# Side-chain changes at a nanobody interface with a DUF4468 protein

The target is a DUF4468 domain-containing protein from Ekhidna: MKKAVLMICMIAYFGVVNAQEEITFSDEELTKYATVMVWAEKQKEVMTETYNGWINNDQTLEAARFVKIKSAGGDSLKLQKFEVTDEELVAFEQIQTSYDSMTSSFKEVYIGKIKGDIGAGLYNSLKKELKSNDEIKTRYQAIYEGLKNESATEEEEESEE

The binder is a nanobody (VHH), starting from this sequence: QVQLVESGGGLVQPGGSLRLSCVASGALFIGFDLFDMGWFRQAPGKEREGLSRIESDDDGGTSYSDSVKGRFTISRDNAKNTVYLQMNSLKPEDTAVYYCARLRPSGLSPDDADYWGQGTQVTVSS

The predicted pose of the binder on its target:
């Protein structure tokens, strides 16, 4: 029992010493992470454009009025102070319900891609190292920008008829 | 046009406190809750340095540079499209222009900001 504990401690100690030298990732690992993040950035842009479209196309609310109502945060006293009408509140709430549904759907897919395409272990390790390791950041950024440029080129080809 | 506006800067004595605010305004920043936000600063003759990052509500994380850890606190109010920086125990070396920024999901440095505020001056002097 004591000999087995010593062997485990020595293996763990030796592993810790080896891990302190350098943490690195393959281009394939960086690409898995970057692919999901390029996708997420595009989805957030599309969601923002869609949301702005709903706000700008609403026939009851101007965009500035929408933002003011949103700033009330659902507080009935603020809504009364801003003189928000029932018609305005219905229009506001319809847009917010659509936005909440859209963002909830995105979050489900995003979590699924993190777990399925990257893996939780690699995701957590890369997220940590990307904050502090300049060599990994530089490699990652090159891959990310390359994937982002491929995505932009595909969109131009699709929109040209 | 930039739609991030910082406020709350000013002159303060060493050991004092300031609270900075950064408001994302206009319909262009609808969806504020989807993006990570950060605070940066730039002293004269120095490179812009990252101070703190707050992740979107789904991930909830915050991070701090060693120079401000324990003294500065980042927070956000998504209903108001606002991010805050509470600065305590201010030192003369904290004198700088402070910027907020919207950060790309993969971004971990100033190069990863896709929108910058105009900045607010903080001066710590006796």

The site is largely helical. In the starting design, the binder's CDR1 loop lies against target Lys44, Met47, Tyr51, Ile55 and Tyr99. Acidic residues in CDR2 pair with target Lys107, Lys127 and Lys131, while CDR3 reaches target Glu41, Tyr144 and Glu145. Residues are numbered sequentially along each chain, without an antibody numbering scheme.

All structures and effects are computed rather than measured, with each effect resting on how a structure prediction rates the interface. Each trial mutates the baseline, meaning the best design so far.

## Trial 1: D58E

D58E, in CDR2, is predicted to improve binding greatly. The original Asp58 forms a salt bridge with target Lys107. Glu58 instead packs against target Phe106, Lys107 and Tyr110, while binder Asp57 takes over the salt bridge and binder Asp59 gains a hydrogen bond to Tyr110. Glutamate keeps the charge and adds a methylene group, and that reach probably seats the loop better, although CDR3 gives up some packing. This variant becomes the baseline.

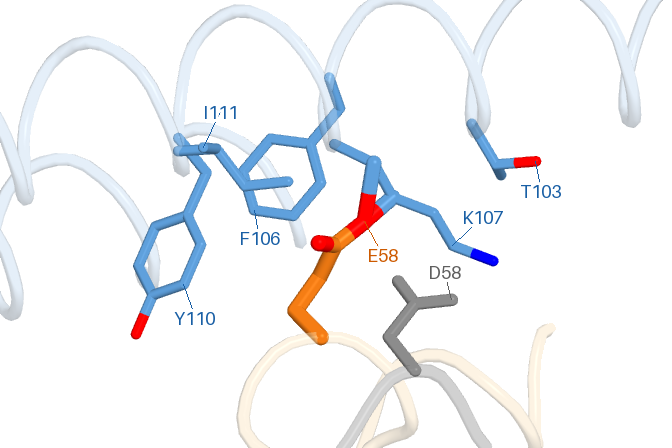
D58E, with the old side chain in gray, the new one in orange, and target residues including Phe106, Lys107 and Tyr110 in blue. Dashes in these pictures mark polar contacts in a single prediction; the text counts only contacts that most of the models share.

## Trial 2: P105L

In CDR3, P105L is predicted to impair binding severely. Pro105 only grazes target Glu41 and Tyr144, yet the leucine variant cannot be placed reliably on the target. Such light contacts do not explain the loss. Proline restricts the backbone, so its role may be to hold the loop in shape. The baseline keeps Pro105.

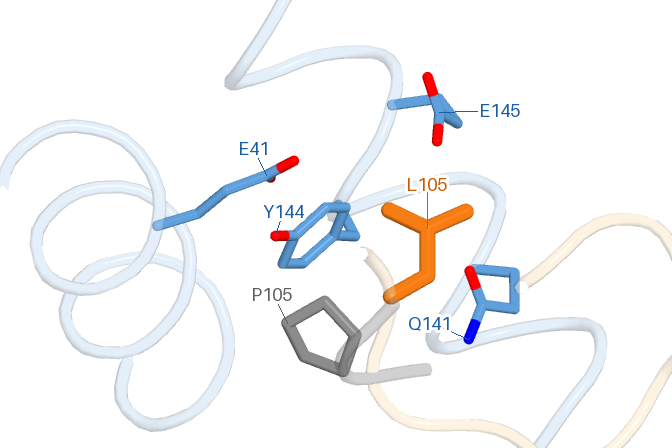
P105L beside target Glu41, Gln141, Tyr144 and Glu145.

## Trial 3: D59L

Predicted binding is essentially unchanged by D59L. In CDR2, Asp59 hydrogen-bonds to target Tyr110 and Tyr123 and has a backbone hydrogen bond with target Lys127. Leucine trades these for packing against target Ile111, and binder Asp57 loses its salt bridge. New nonpolar contact may offset the lost polar bonds. The mutation is not carried forward.

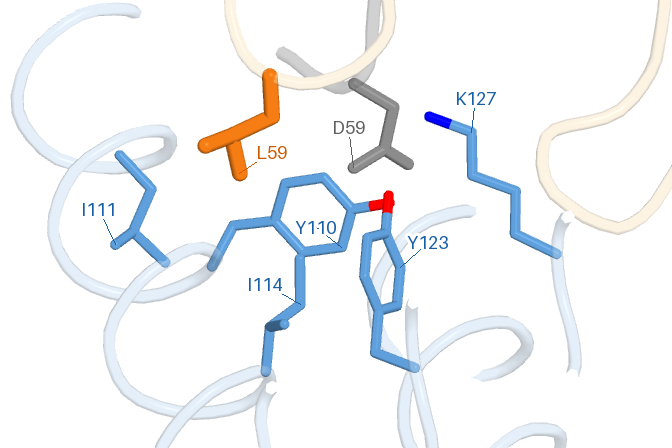
D59L among target Tyr110, Ile111, Tyr123 and Lys127.

## Trial 4: D33V

The CDR1 mutation D33V is predicted to impair binding sharply. Asp33 both rests against target Tyr99 and hydrogen-bonds to it. Valine's branched hydrocarbon side chain cannot accept a hydrogen bond, which may be part of why no dependable complex emerges. The baseline stands.

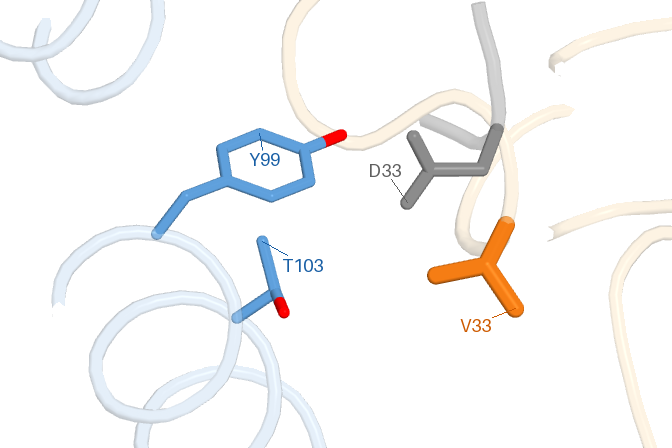
D33V next to target Tyr99 and Thr103.

## Trial 5: G31F

A large impairment of binding is predicted for G31F. Gly31, in CDR1, sits just within reach of target Tyr51 and Tyr99. A phenyl ring could in principle stack with these tyrosines, but the variant has no well-defined bound position. The ring is plausibly too bulky for the space, and it is not kept.

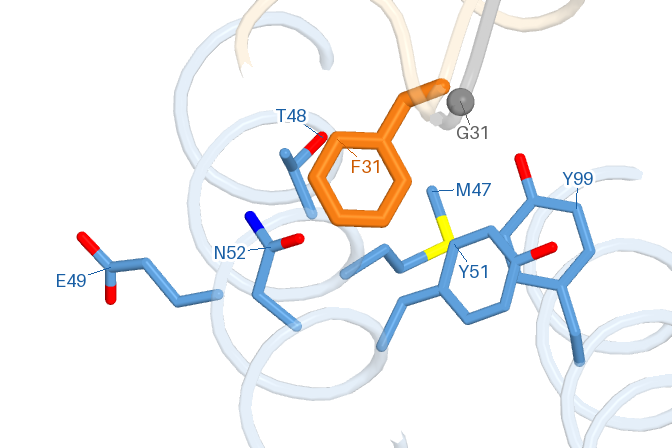
G31F overlaid on the baseline pose, with target Met47, Thr48, Tyr51 and Tyr99.

## Trial 6: S56G

S56G is predicted to impair binding heavily. Ser56, in CDR2, hydrogen-bonds to target Lys44, and with glycine the binder's placement becomes uncertain. Glycine removes the hydroxyl and loosens the backbone, either of which could unsettle the loop. Serine stays.

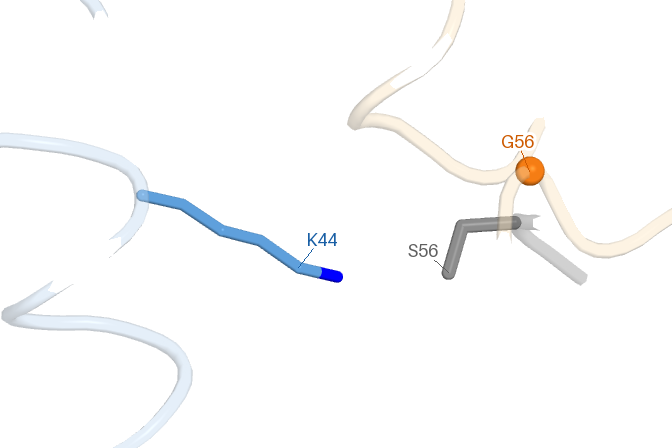
S56G and target Lys44.

## Trial 7: S56Y

At the same position, S56Y is also predicted to impair binding greatly, again leaving no trustworthy pose. Tyrosine has a hydroxyl, but holds it at the far end of a large ring, where it is unlikely to reproduce serine's bond to target Lys44. Together, the two substitutions suggest that this position needs a side chain both small and polar. The baseline is retained.

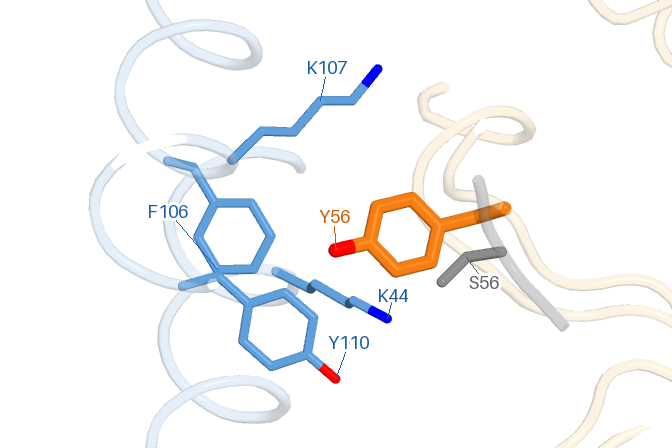
S56Y with target Lys44, Phe106, Lys107 and Tyr110.

## Trial 8: D59P + G60K

Together, D59P + G60K are predicted to impair binding severely, and both are dropped. Asp59 bonds to target Tyr110, Tyr123 and Lys127, whereas Gly60 has no consistent partner. The double mutant yields no reliable complex. Since leucine is tolerated at position 59, losing the aspartate is an unlikely explanation by itself. Proline or the loss of glycine may distort CDR2, or the new lysine may be repelled by the target's lysines. This trial cannot separate these effects.

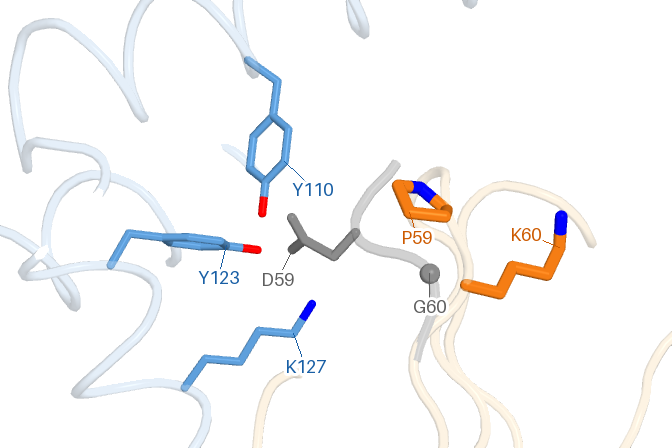
D59P + G60K overlaid on the baseline pose, near target Tyr110, Tyr123 and Lys127.

## Trial 9: G31T + D111Y

The pair G31T + D111Y is predicted to improve binding. Where Gly31 hardly meets the target, Thr31 hydrogen-bonds to target Thr48 and packs against both Thr48 and Tyr99. Elsewhere in CDR1, Ala27 gains a backbone hydrogen bond with target Asn52, and Phe29 loses its packing on target Val67, Lys70 and Ser71. Position 111, in CDR3, makes no persistent contact before or after.

Threonine seems small enough to fit where phenylalanine does not. That makes it a plausible contributor, but neither mutation is tested alone. Both enter the baseline, joining D58E.

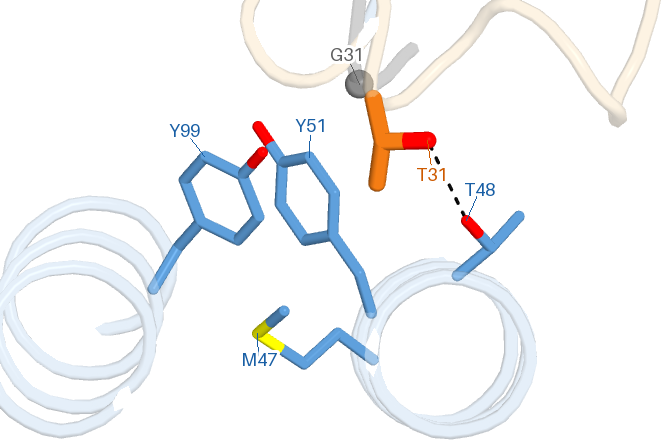
G31T among target Met47, Thr48, Tyr51 and Tyr99.

## Trial 10: I30V + E55D

Shortening two side chains with I30V + E55D is predicted to impair binding. Binder Ile30 packs against target Tyr51 and Ile55, but valine reaches only Tyr51. Binder Asp55 preserves the salt bridge that Glu55 makes with target Lys127, although nearby Glu58 loses contact with target Lys44, Phe106 and Tyr110. The cost could arise in either loop, and neither mutation is kept.

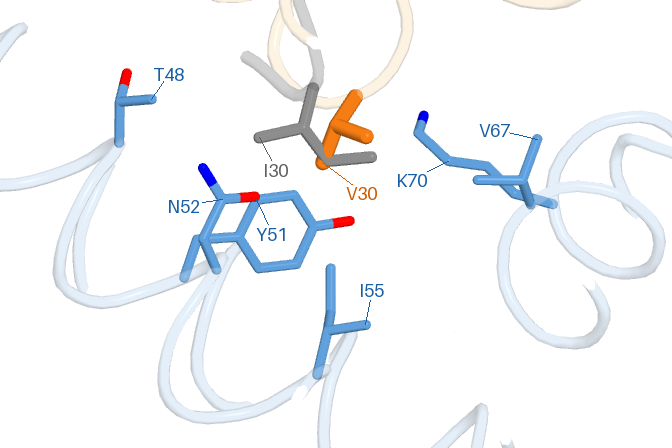
I30V facing target Tyr51, Asn52 and Ile55.

## Trial 11: L108H

L108H leaves predicted binding about the same. In the current baseline, this CDR3 leucine has no stable contact with the target, and histidine makes none either, which probably explains the tolerance. A hydrogen bond from binder Ser56 to target Lys44 reappears without a clear benefit. Leu108 remains.

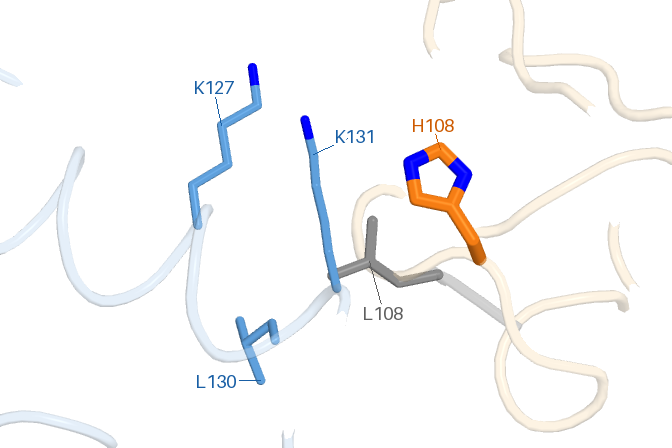
L108H with target Lys127, Leu130 and Lys131.

## Trial 12: L34I + E58D

With L34I + E58D, binding is predicted to be greatly impaired. Leu34, in CDR1, packs against target Lys44 and Met47, whereas isoleucine retains only the backbone hydrogen bond with Lys44. Asp58 loses the glutamate's salt bridge to Lys44 and its packing on target Phe106, Lys107 and Tyr110, and the binder shifts on the target.

Reversing D58E is expected to be costly, given trial 1. Isoleucine's branching close to the backbone may add to the penalty, though its share is unknown. The baseline is unchanged.

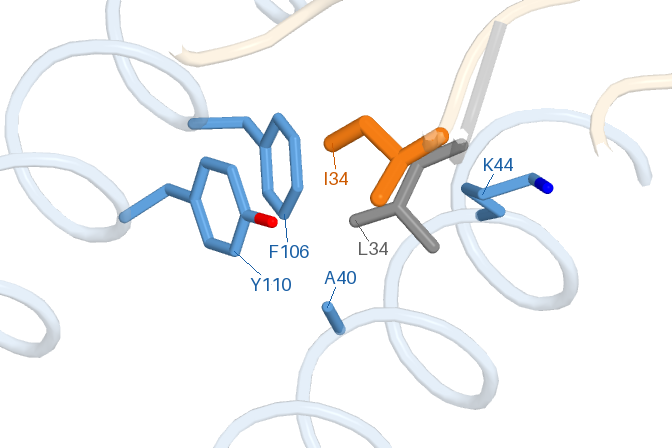
L34I, with the baseline binder overlaid on the new pose, near target Ala40, Lys44, Phe106 and Tyr110.

## Trial 13: I30R + L34Y

I30R + L34Y is predicted to impair binding drastically and is set aside. Both original CDR1 residues supply aliphatic packing, Ile30 against target Tyr51 and Ile55, and Leu34 against target Lys44 and Met47. The variant finds no convincing placement. A charge on a nonpolar patch, an oversized ring, or both could be responsible.

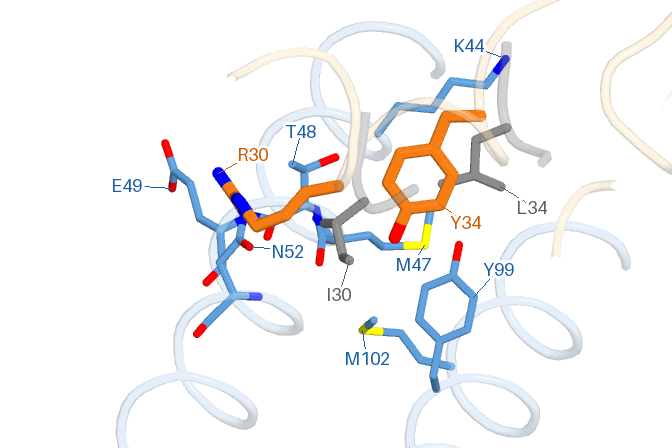
I30R + L34Y overlaid on the baseline pose, with target Lys44, Met47, Thr48, Asn52 and Tyr99.

## Trial 14: L28R

An improvement in binding is predicted for L28R. Leucine and arginine alike only brush target Thr48, so direct contacts at this CDR1 position do not explain it. The gains lie elsewhere: binder Leu34 packs against target Thr103, binder Phe35 meets target Lys44, and binder Glu55 adds a salt bridge to target Lys131. Arginine may subtly change how the loops sit. It is carried into the baseline.

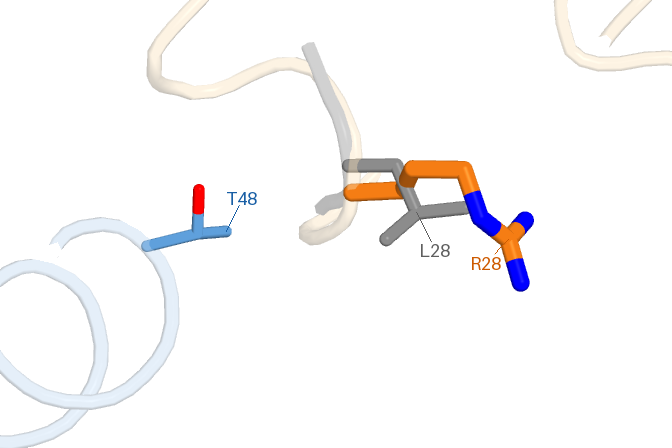
L28R beside target Thr48.

## Trial 15: I30L + S106V

The combination I30L + S106V is predicted to impair binding. Binder Ile30 contacts target Tyr51, Asn52 and Ile55, while leucine keeps only Tyr51, and binder Ala27 loses its bond to Asn52. In CDR3, Ser106 and Val106 both make only glancing contact with the target. The resemblance to I30V suggests that isoleucine's shape matters, although each comparison includes a second mutation. The baseline holds.

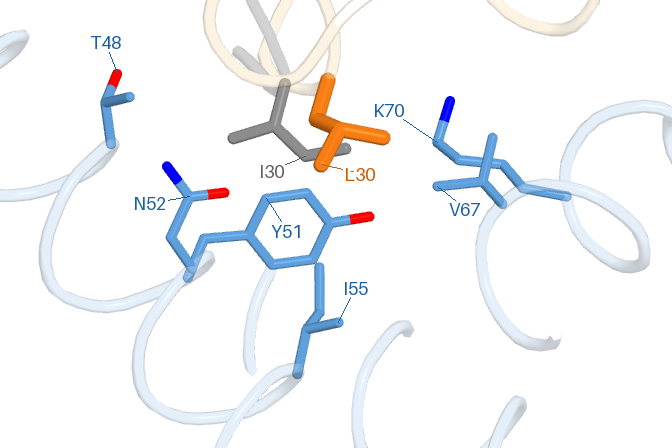
I30L facing target Tyr51, Asn52 and Ile55.

## Trial 16: D33S

D33S is predicted to impair binding strongly. Serine still hydrogen-bonds to target Tyr99 but lacks aspartate's packing against it. Taken with D33V, this suggests that neither a hydrogen bond nor similar bulk is enough alone, and that the carboxylate's shape or charge matters. Asp33 is kept.

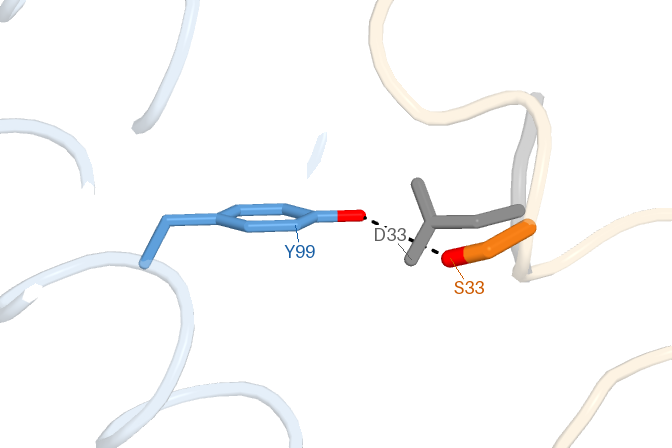
D33S next to target Tyr99.

## The resulting design and what the target favors

The best design is the baseline from trial 14, which carries L28R + G31T + D58E + D111Y. Its interface is modelled with confidence, and it is predicted to bind far better than the start.

Its sequence is: QVQLVESGGGLVQPGGSLRLSCVASGARFITFDLFDMGWFRQAPGKEREGLSRIESDEDGGTSYSDSVKGRFTISRDNAKNTVYLQMNSLKPEDTAVYYCARLRPSGLSPYDADYWGQGTQVTVSS

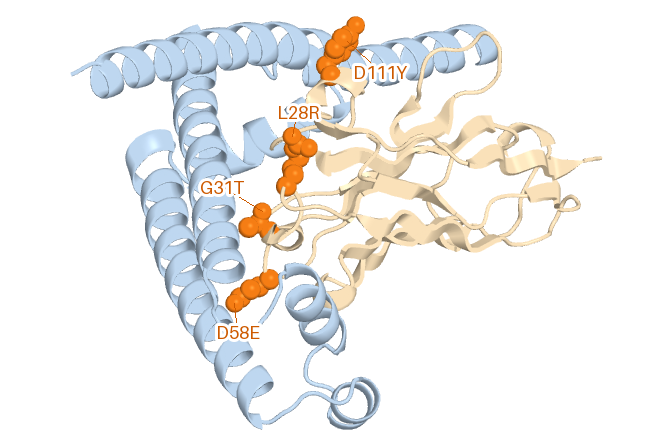
The whole final complex, with the target in pale blue, the binder in pale orange, and side chains that differ from the start as orange spheres.

The predictions favor a closely fitted CDR1. Ile30 supplies branched nonpolar packing against target Tyr51 and Ile55, and Leu34 covers target Lys44, Met47 and Thr103. Asp33 presents a carboxylate to target Tyr99, and position 31 accommodates a small polar threonine beside target Thr48. At the edge, position 28 does better with arginine than leucine.

In CDR2, they favor Glu55 opposite target Lys127 and Lys131, a small polar serine at position 56, and glutamate over aspartate at 58. The last two preferences rest on the trials, since neither residue is among the main contacts of the final model. In CDR3, proline is preferred to leucine at 105, while Arg104 and Asp112 form salt bridges with target Glu145 and Lys137 whose importance is untested.

Binder positions 59 and 108 show some latitude. The changes to avoid, according to these predictions, are aromatic rings at 31 or 56, glycine at 56, valine or serine at 33, and combinations that reshape Ile30, Leu34 or the CDR2 backbone.